Designing a minibinder against methionyl-tRNA formyltransferase

The surface this binder covers on methionyl-tRNA formyltransferase is made mostly of loops. One part is rich in arginine, lysine, proline and glycine, while another exposes isoleucine, tryptophan and phenylalanine. The binder has 72 residues, with four strands and two helices.

Target sequence: MILVFCGTPRFAVPSLEHIVRAGHDVRLVVTQPDRPKGRGMGLAFSPVKDAALALNLPVTQPEKIKNNEEFRAQLSAIAPDAIIVVGYGRIIPQWMIDLPPLGNINVHASLLPKYRGAAPIQWAIAMGEAVTGVTTMKIDAGLDTGDMLLQAEMPIAPEDTSESLAPRLAELGAELLVETLARLEGGVIAAVPQNHAEHTLAPILKKEDGQIDFHRSAQEILNRLRGFTPWPGAFTQFRGKGFFIHQARAVAATLEPGELRIEGENLLVGAGHNTALELLEIQLEGKKRMPARDFINGYRPNSADKLGRLSS

Starting binder: MKVLAALATEKANFYIVEEDDGEILVGFSDKEDNIYEYPLENADDFFDFINRNFFKDDEELEKFKKAVEKAR

The two are predicted to dock like this:
Amino acid sequence: MILVFCGTPRFAVPSLEHIVRAGHDVRLVVTQPDRPKGRGMGLAFSPVKDAALALNLPVTQPEKIKNNEEFRAQLSAIAPDAIIVVGYGRIIPQWMIDLPPLGNINVHASLLPKYRGAAPIQWAIAMGEAVTGVTTMKIDAGLDTGDMLLQAEMPIAPEDTSESLAPRLAELGAELLVETLARLEGGVIAAVPQNHAEHTLAPILKKEDGQIDFHRSAQEILNRLRGFTPWPGAFTQFRGKGFFIHQARAVAATLEPGELRIEGENLLVGAGHNTALELLEIQLEGKKRMPARDFINGYRPNSADKLGRLSS
Amino acid sequence: MKVLAALATEKANFYIVEEDDGEILVGFSDKEDNIYEYPLENADDFFDFINRNFFKDDEELEKFKKAVEKAR
Repeated sequence: MILVFCGTPRFAVPSLEHIVRAGHDVRLVVTQPDRPKGRGMGLAFSPVKDAALALNLPVTQPEKIKNNEEFRAQLSAIAPDAIIVVGYGRIIPQWMIDLPPLGNINVHASLLPKYRGAAPIQWAIAMGEAVTGVTTMKIDAGLDTGDMLLQAEMPIAPEDTSESLAPRLAELGAELLVETLARLEGGVIAAVPQNHAEHTLAPILKKEDGQIDFHRSAQEILNRLRGFTPWPGAFTQFRGKGFFIHQARAVAATLEPGELRIEGENLLVGAGHNTALELLEIQLEGKKRMPARDFINGYRPNSADKLGRLSS
Repeated sequence: MKVLAALATEKANFYIVEEDDGEILVGFSDKEDNIYEYPLENADDFFDFINRNFFKDDEELEKFKKAVEKAR
């Protein structure tokens, strides 16, 4: 098929590579403008731009697309059979949704209708899902509300974070996209409306999502830690300063929520529902990550210390 | 596009850019090259979005905050 591919981050690269490898005619790659990276004011290419150039594909990088007559004329002249959109980072305007006869096809990193929104990988882990996956769908005017084409499942391992899971979902999504396009080309697939009553949300993450609520169970706190790694992380306060928890595990102990306790070399904190965490790796605001034993030795927490905001 | 300021940290690449239409954006890219951008008038929302842990210390953060104020 004649395709236009829109994408920016590393997550989108496998999809571009796989559709080219499958023999599709990718006439144009659309990615966000080059941005400063590294020391100084030097600009860097997006991962999609790097991949497109390595594949000898033409690239365009419009600052705006909604009311961009030159960009619209460019896409209209290509007359693509479909437009592929993976992590592009711009809202797709209605004229672009309507342009290709097979629609705009998105690879979404959840089992729709669950986890519509900007952070599906993170929220699936944070909410304690045992299984996630990818969905190919037609883009419509809503937020991930379009008709579904195919789905593929992926287990979430207990130690998975969003960082570890994202590359595997990117590869699975690329494979699913190739299959989706083959079935669309063969006319052997029907788009299926989502059951909109079953939807859940995966809103864009905010800094405060990483603030730990110690009234949650230890498992709920760990799920959020894993889902929000590397950002926004899982953090609280120690003696009024920022305190990040990078690694922890659930333990059998009775502590009040936020109560610190030292047991030998182990640093424990109370959580809700009569659960507790052992803190393994932490980071104080402005300092490097450290093992809990180094924190104990350096900061000597005592029974009067508690994690959380002071007097609020 | 003009780059008005840039600051690379261990965890992210922060920047202020002026687009061809004159709009000024404050933003960053993470280590996965996802891009997060806000109009300059919404810079408070940007600082609510990011985490102090992206910066080595308060001096690095204040350096970028000053660049944002200069761009206003």

Every structure and outcome here reflects a computed view of the interface, not a laboratory measurement. Each variant is made from the best design so far and compared with it, and all mutations are in the binder.

1. S29T changes a strand 3 serine with no steady target contact, and F54M changes a loop phenylalanine resting on target Trp231. Is this variant predicted to improve on the start? Yes, and both mutations carry forward. Met54 keeps the tryptophan contact, while Thr29 reaches target Arg35, which also gains a hydrogen bond from binder Tyr15. Binder Met1 shifts from target Leu43 to Pro33, and binder Val3 takes over Leu43. Threonine's extra methyl may help seat the arginine, but neither mutation is tested alone.

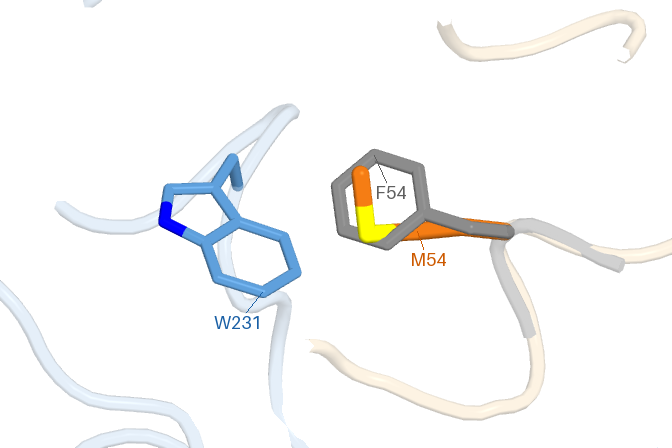
F54M beside target Trp231, with the old side chain gray, the new one orange and the target blue. These views use one predicted model apiece and draw its polar contacts as dashes; the text goes by what most predictions agree on, which may be fewer bonds.

2. N13D puts a charge on a strand 2 residue that lies against target Lys37 and hydrogen-bonds to the backbone of target Gly38. How does predicted engagement change? It stays about level, so Asn13 remains. Aspartate keeps both contacts, probably because its shape is so similar. Elsewhere, binder Glu32 approaches the like-charged target Glu163, and binder Phe49 loses contact with target Lys206.

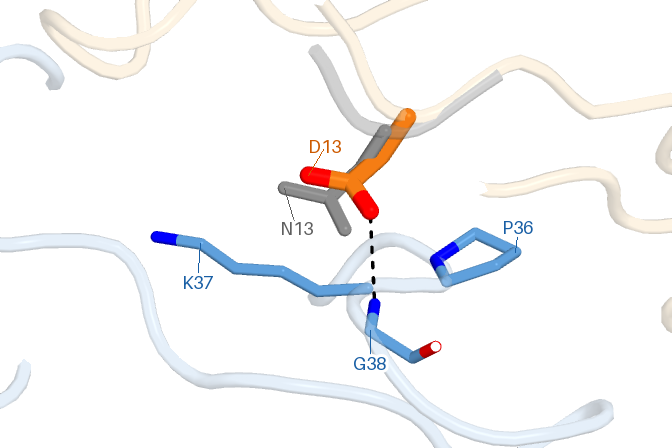
N13D with target Pro36, Lys37 and Gly38.

3. Y15K replaces the strand 2 tyrosine that covers target Arg35 and Pro36 and hydrogen-bonds to that arginine. R52K replaces a loop arginine salt-bridged to target Glu285. Would the pair help or hurt the binder's grip? Predicted binding is far weaker, and the variant is dropped. The binder cannot be placed reliably, so its new contacts are unknown. A plausible cause is trading an aromatic ring for a positive charge beside target Arg35, although the milder R52K cannot be excluded.

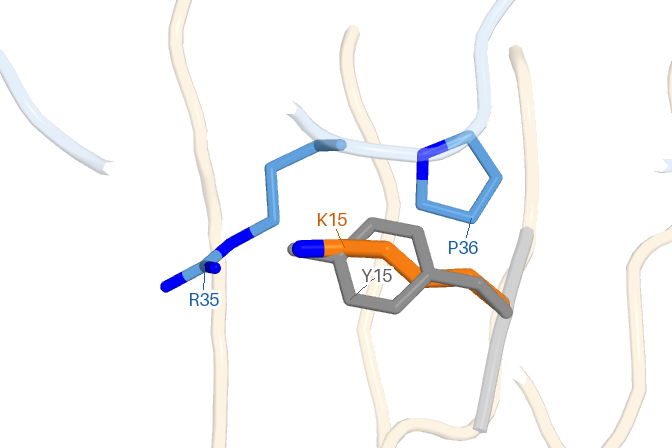
Y15K with target Arg35 and Pro36.

4. R52Q alone removes the charge that pairs with target Glu285. Would it give a better binder? No, the prediction is for an equivalent one, and Arg52 stays. Gln52 still leans on the glutamate, without a salt bridge, and binder Phe49 again leaves target Lys206. The bridge therefore seems to add little here.

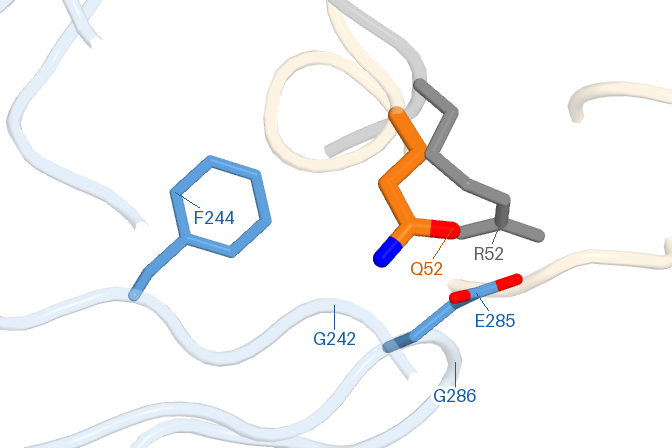
R52Q near target Phe244, Glu285 and Gly286.

5. K31Q alters a loop lysine whose backbone hydrogen-bonds to target Arg10. Does it tend to improve or spoil predicted binding? It seems to do neither and is not kept. Gln31 makes the same bond, as one might expect of a contact that uses no side-chain atoms on the binder's side.

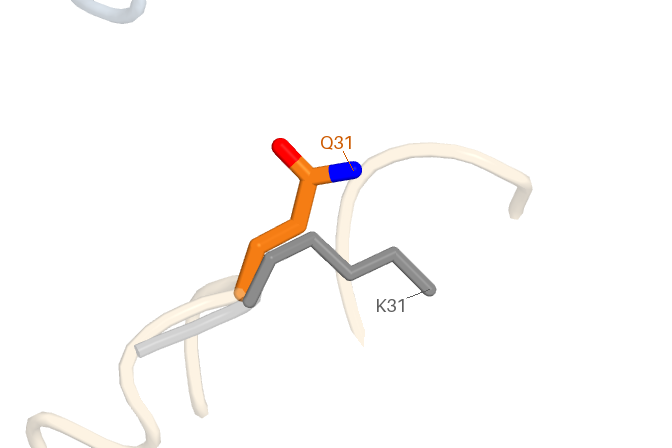
K31Q, with no target residue near enough to be drawn.

6. A8G trims a strand 1 alanine touching target Gly38, I50V shortens a loop residue grazing target Lys207 and Trp231, and R52S removes the salt bridge to target Glu285. What is the expected outcome? Binding is probably unchanged, and none is adopted. Gly8 only brushes its target glycine, Val50 keeps the same faint contacts, and Ser52 just reaches target Phe244. These side chains appear to bear little load, though opposing effects could cancel.

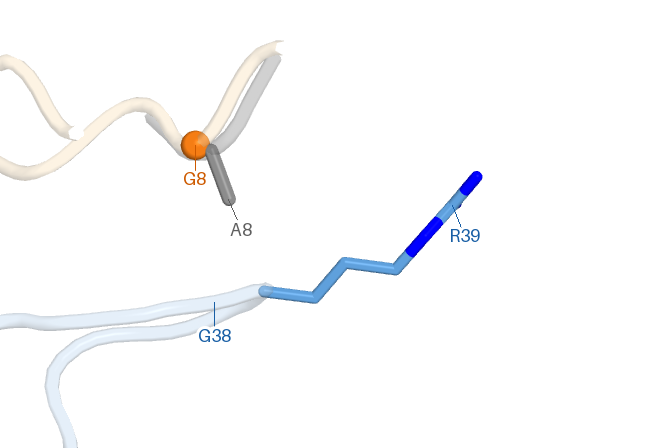
A8G with target Gly38 and Arg39.

7. D33Q neutralizes a strand 4 aspartate that forms salt bridges with target Arg10 and Lys37 and touches target Pro47. With it come Y36L, at a strand 4 site without steady contact, and D58L, which removes a helix 2 charge near target Glu285. Is an improvement predicted? No, this is a step backward and is discarded. Gln33 retains the proline contact but neither bridge, Leu36 skims target Ile204, and Leu58 has no lasting partner. The lost bridges likely outweigh any relief of repulsion, though the mutations are not separated.

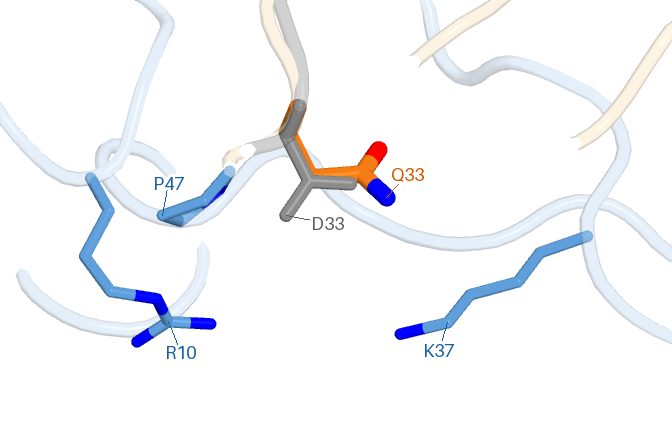
D33Q with target Arg10, Lys37 and Pro47.

8. Y15E replaces the tyrosine on target Arg35 and Pro36. N34E in strand 4 and F47L in helix 1 change residues that lightly touch target Pro9 and Lys207, respectively. What happens to modelled engagement? It weakens greatly, and the variant is set aside. No dependable bound arrangement emerges. Variants with either charge at binder position 15 have now fared badly, which suggests that the ring matters, although each carries other mutations.

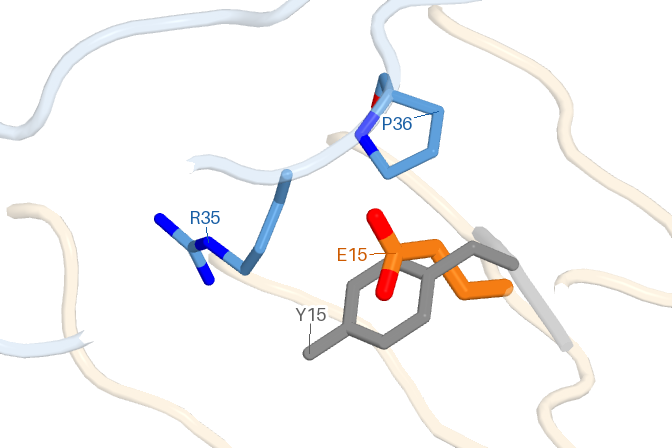
Y15E with target Arg35 and Pro36.

9. L4A and A6P change strand 1, where Leu4 grazes target Met41 and Ala6 sits against it, while R52I removes the bridge to target Glu285. Would the grip tighten or loosen? It is predicted to loosen sharply, so none is kept. Ala4 has no steady contact, Pro6 still meets the methionine, and Ile52 moves onto target Phe244. Binder Val3 loses target Met41, and binder Val17 loses target Pro36. Proline lacks a backbone hydrogen-bond donor and may distort the strand, but its share of the damage is uncertain.

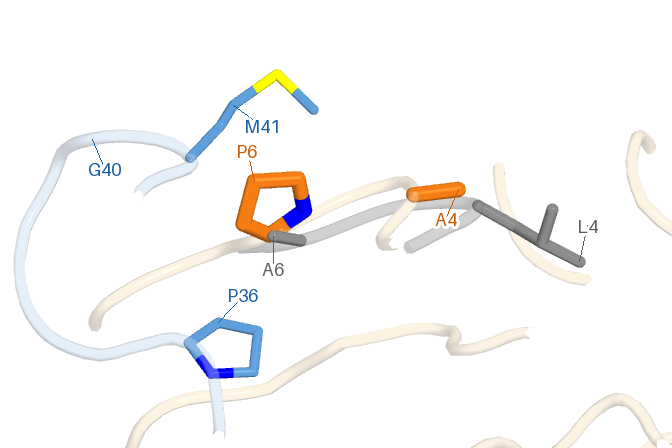
A6P and L4A with target Pro36, Gly40 and Met41.

10. E19L replaces a strand 2 glutamate that pairs with target Lys64 but also presses against the like-charged target Glu63. Would this make a better binder? No, it is computed to be about equal, and Glu19 stays. Leu19 still touches the target glutamate. Losing an attraction and a repulsion together may leave the balance unchanged.

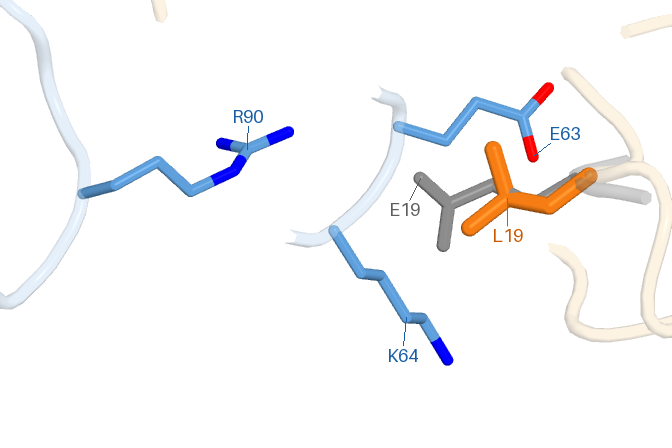
E19L with target Glu63, Lys64 and Arg90.

11. A6E puts a long, charged side chain in place of the strand 1 alanine against target Met41. Does it improve or spoil predicted binding? It spoils it badly and is rejected. Glu6 contacts target Pro36 and Gly38 and hydrogen-bonds to the glycine's backbone. Meanwhile binder Asn13 loses its own bond to that backbone, and binder Val3 loses target Met41. The glutamate seems to win its contacts by upsetting the existing fit around this target loop.

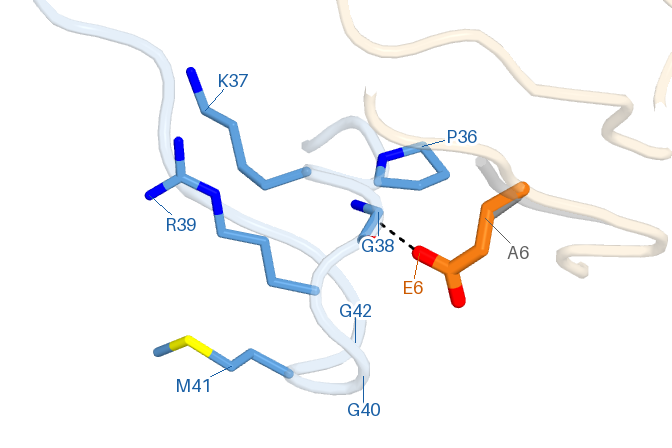
A6E with the target stretch from Pro36 to Gly42.

12. I35F enlarges a strand 4 residue nestled among target Thr8, Gln32 and Arg35, and Y36M changes its neighbor, which has no steady contact. What outcome is expected? Binding is probably much diminished, and both are dropped. Phe35 keeps the first two contacts but loses the arginine, as does the hydrogen bond from binder Tyr15. Met36 reaches target Ile204, binder Glu37 bonds to target Gln32, and binder Met1 returns to target Arg35 and Leu43. The bulky ring may disturb the arginine's seating, though Y36M could contribute.

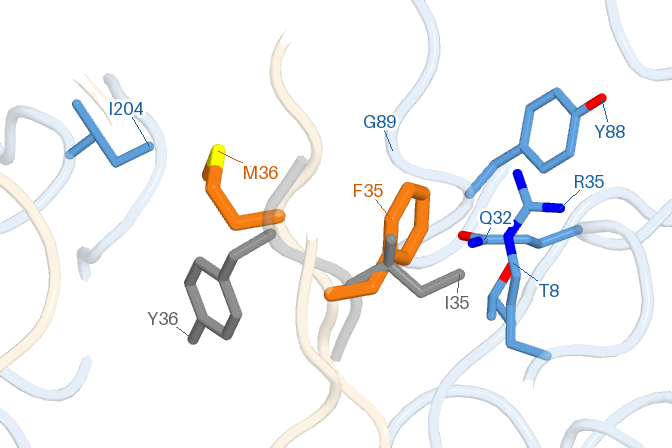
I35F and Y36M near target Thr8, Gln32, Arg35 and Ile204.

13. E32D shortens a loop residue joined to target Arg10 by a hydrogen bond between their backbones. Is it predicted to beat the best design so far? No, the two are roughly equal, and Glu32 remains. Asp32 preserves both bond and charge, which probably explains the tie.

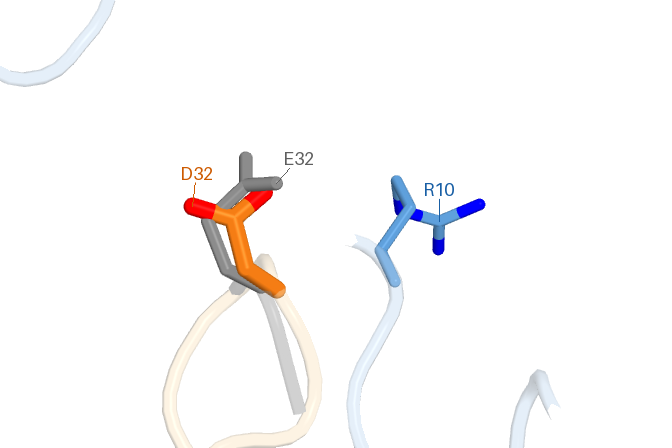
E32D with target Arg10.

14. F49M replaces a helix 1 phenylalanine that lies against target Lys206 and Trp231 and shares a backbone hydrogen bond with target Lys207. How would engagement change? It is predicted to strengthen, and the mutation carries forward. Met49 keeps the bond and the tryptophan contact but not target Lys206, a contact also lost in several neutral variants. A flexible chain may fit the tryptophan more comfortably, but the contacts alone do not explain the gain.

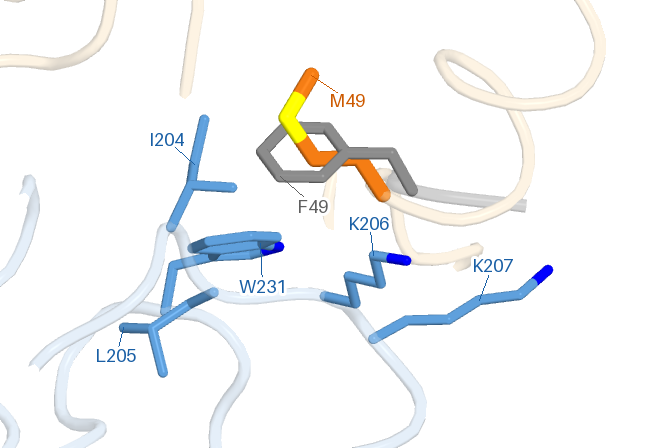
F49M near target Ile204, Lys206, Lys207 and Trp231.

15. N53I puts a branched hydrophobic side chain in place of a loop asparagine resting on target Phe244. Would it help or hurt the grip? Modelled binding is far weaker, so the variant is not kept. Ile53 meets target Trp231 instead. Binder Asn51 loses its hydrogen bond to the backbone of target Pro232, and binder Arg52 parts from target Glu285. In this sequence, isoleucine appears to pull the loop out of position.

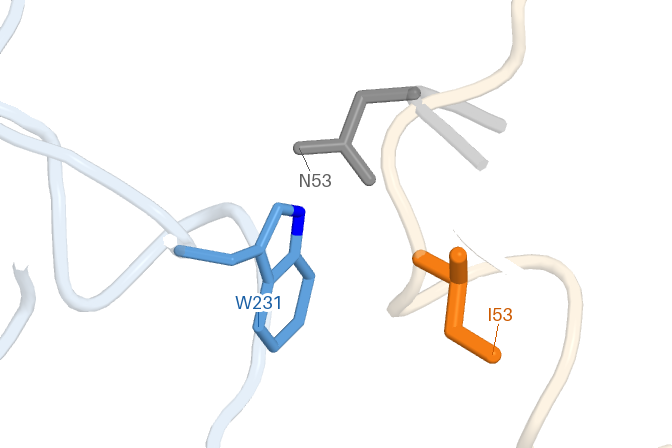
N53I beside target Trp231, with the old binder laid onto the new pose.

16. Y36F removes the hydroxyl from a strand 4 tyrosine now grazing target Ile204, while R52Q and N53I change the loop residues on target Glu285 and Phe244, respectively. Would the three give a better binder? Yes, a better one is predicted, and all are kept. Phe36 settles against target Ile204, Gln52 stays on target Glu285, and Ile53 lies across target Phe244 and His246. Since N53I alone does badly in the same background, its effect depends on one or both companions. R52Q, neutral by itself earlier, may let the loop accommodate isoleucine, or Phe36 may steady the pose.

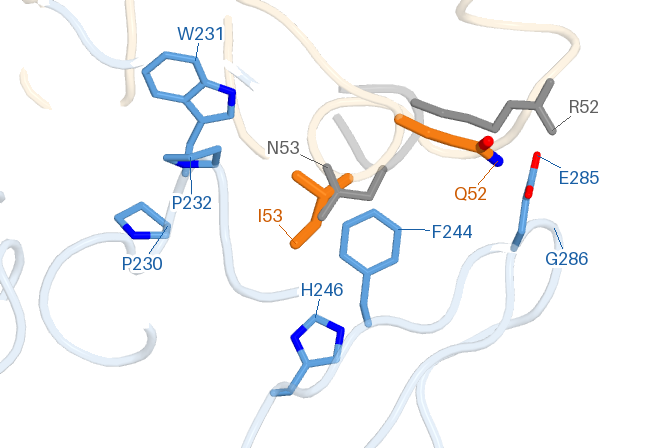
N53I and R52Q near target Trp231, Phe244, His246 and Glu285.

The best design overall combines S29T, Y36F, F49M, R52Q, N53I and F54M. It is predicted to bind far better than the start, with a confidently modelled interface.

Final binder: MKVLAALATEKANFYIVEEDDGEILVGFTDKEDNIFEYPLENADDFFDMINQIMFKDDEELEKFKKAVEKAR

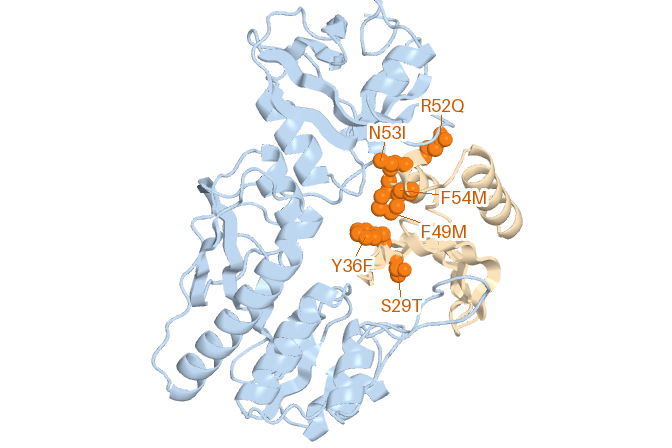
The final complex, with the target pale blue, the binder pale orange and side chains that differ from the start as orange spheres.

The predictions favor a binder whose strands fit closely around the target loop from Arg35 to Met41. That means tyrosine at binder position 15, a small alanine at 6 and isoleucine at 35, supported by Val3, Val17 and Thr29. They also favor an acidic residue at binder position 33, facing target Arg10 and Lys37. Over target Ile204, Trp231 and Phe244, the preferred set is hydrophobic: binder Phe36, Met49, Met54 and Ile53, the last only in company with Phe36 and Gln52. Binder positions 13, 19, 31, 32 and 52 tolerate the single mutations tried.

The predictions argue against glutamate at binder position 6 and against N53I alone. On the less direct evidence of combined mutations, they also disfavor a charge at 15, proline at 6, a bulky ring at 35 and loss of the charge at 33.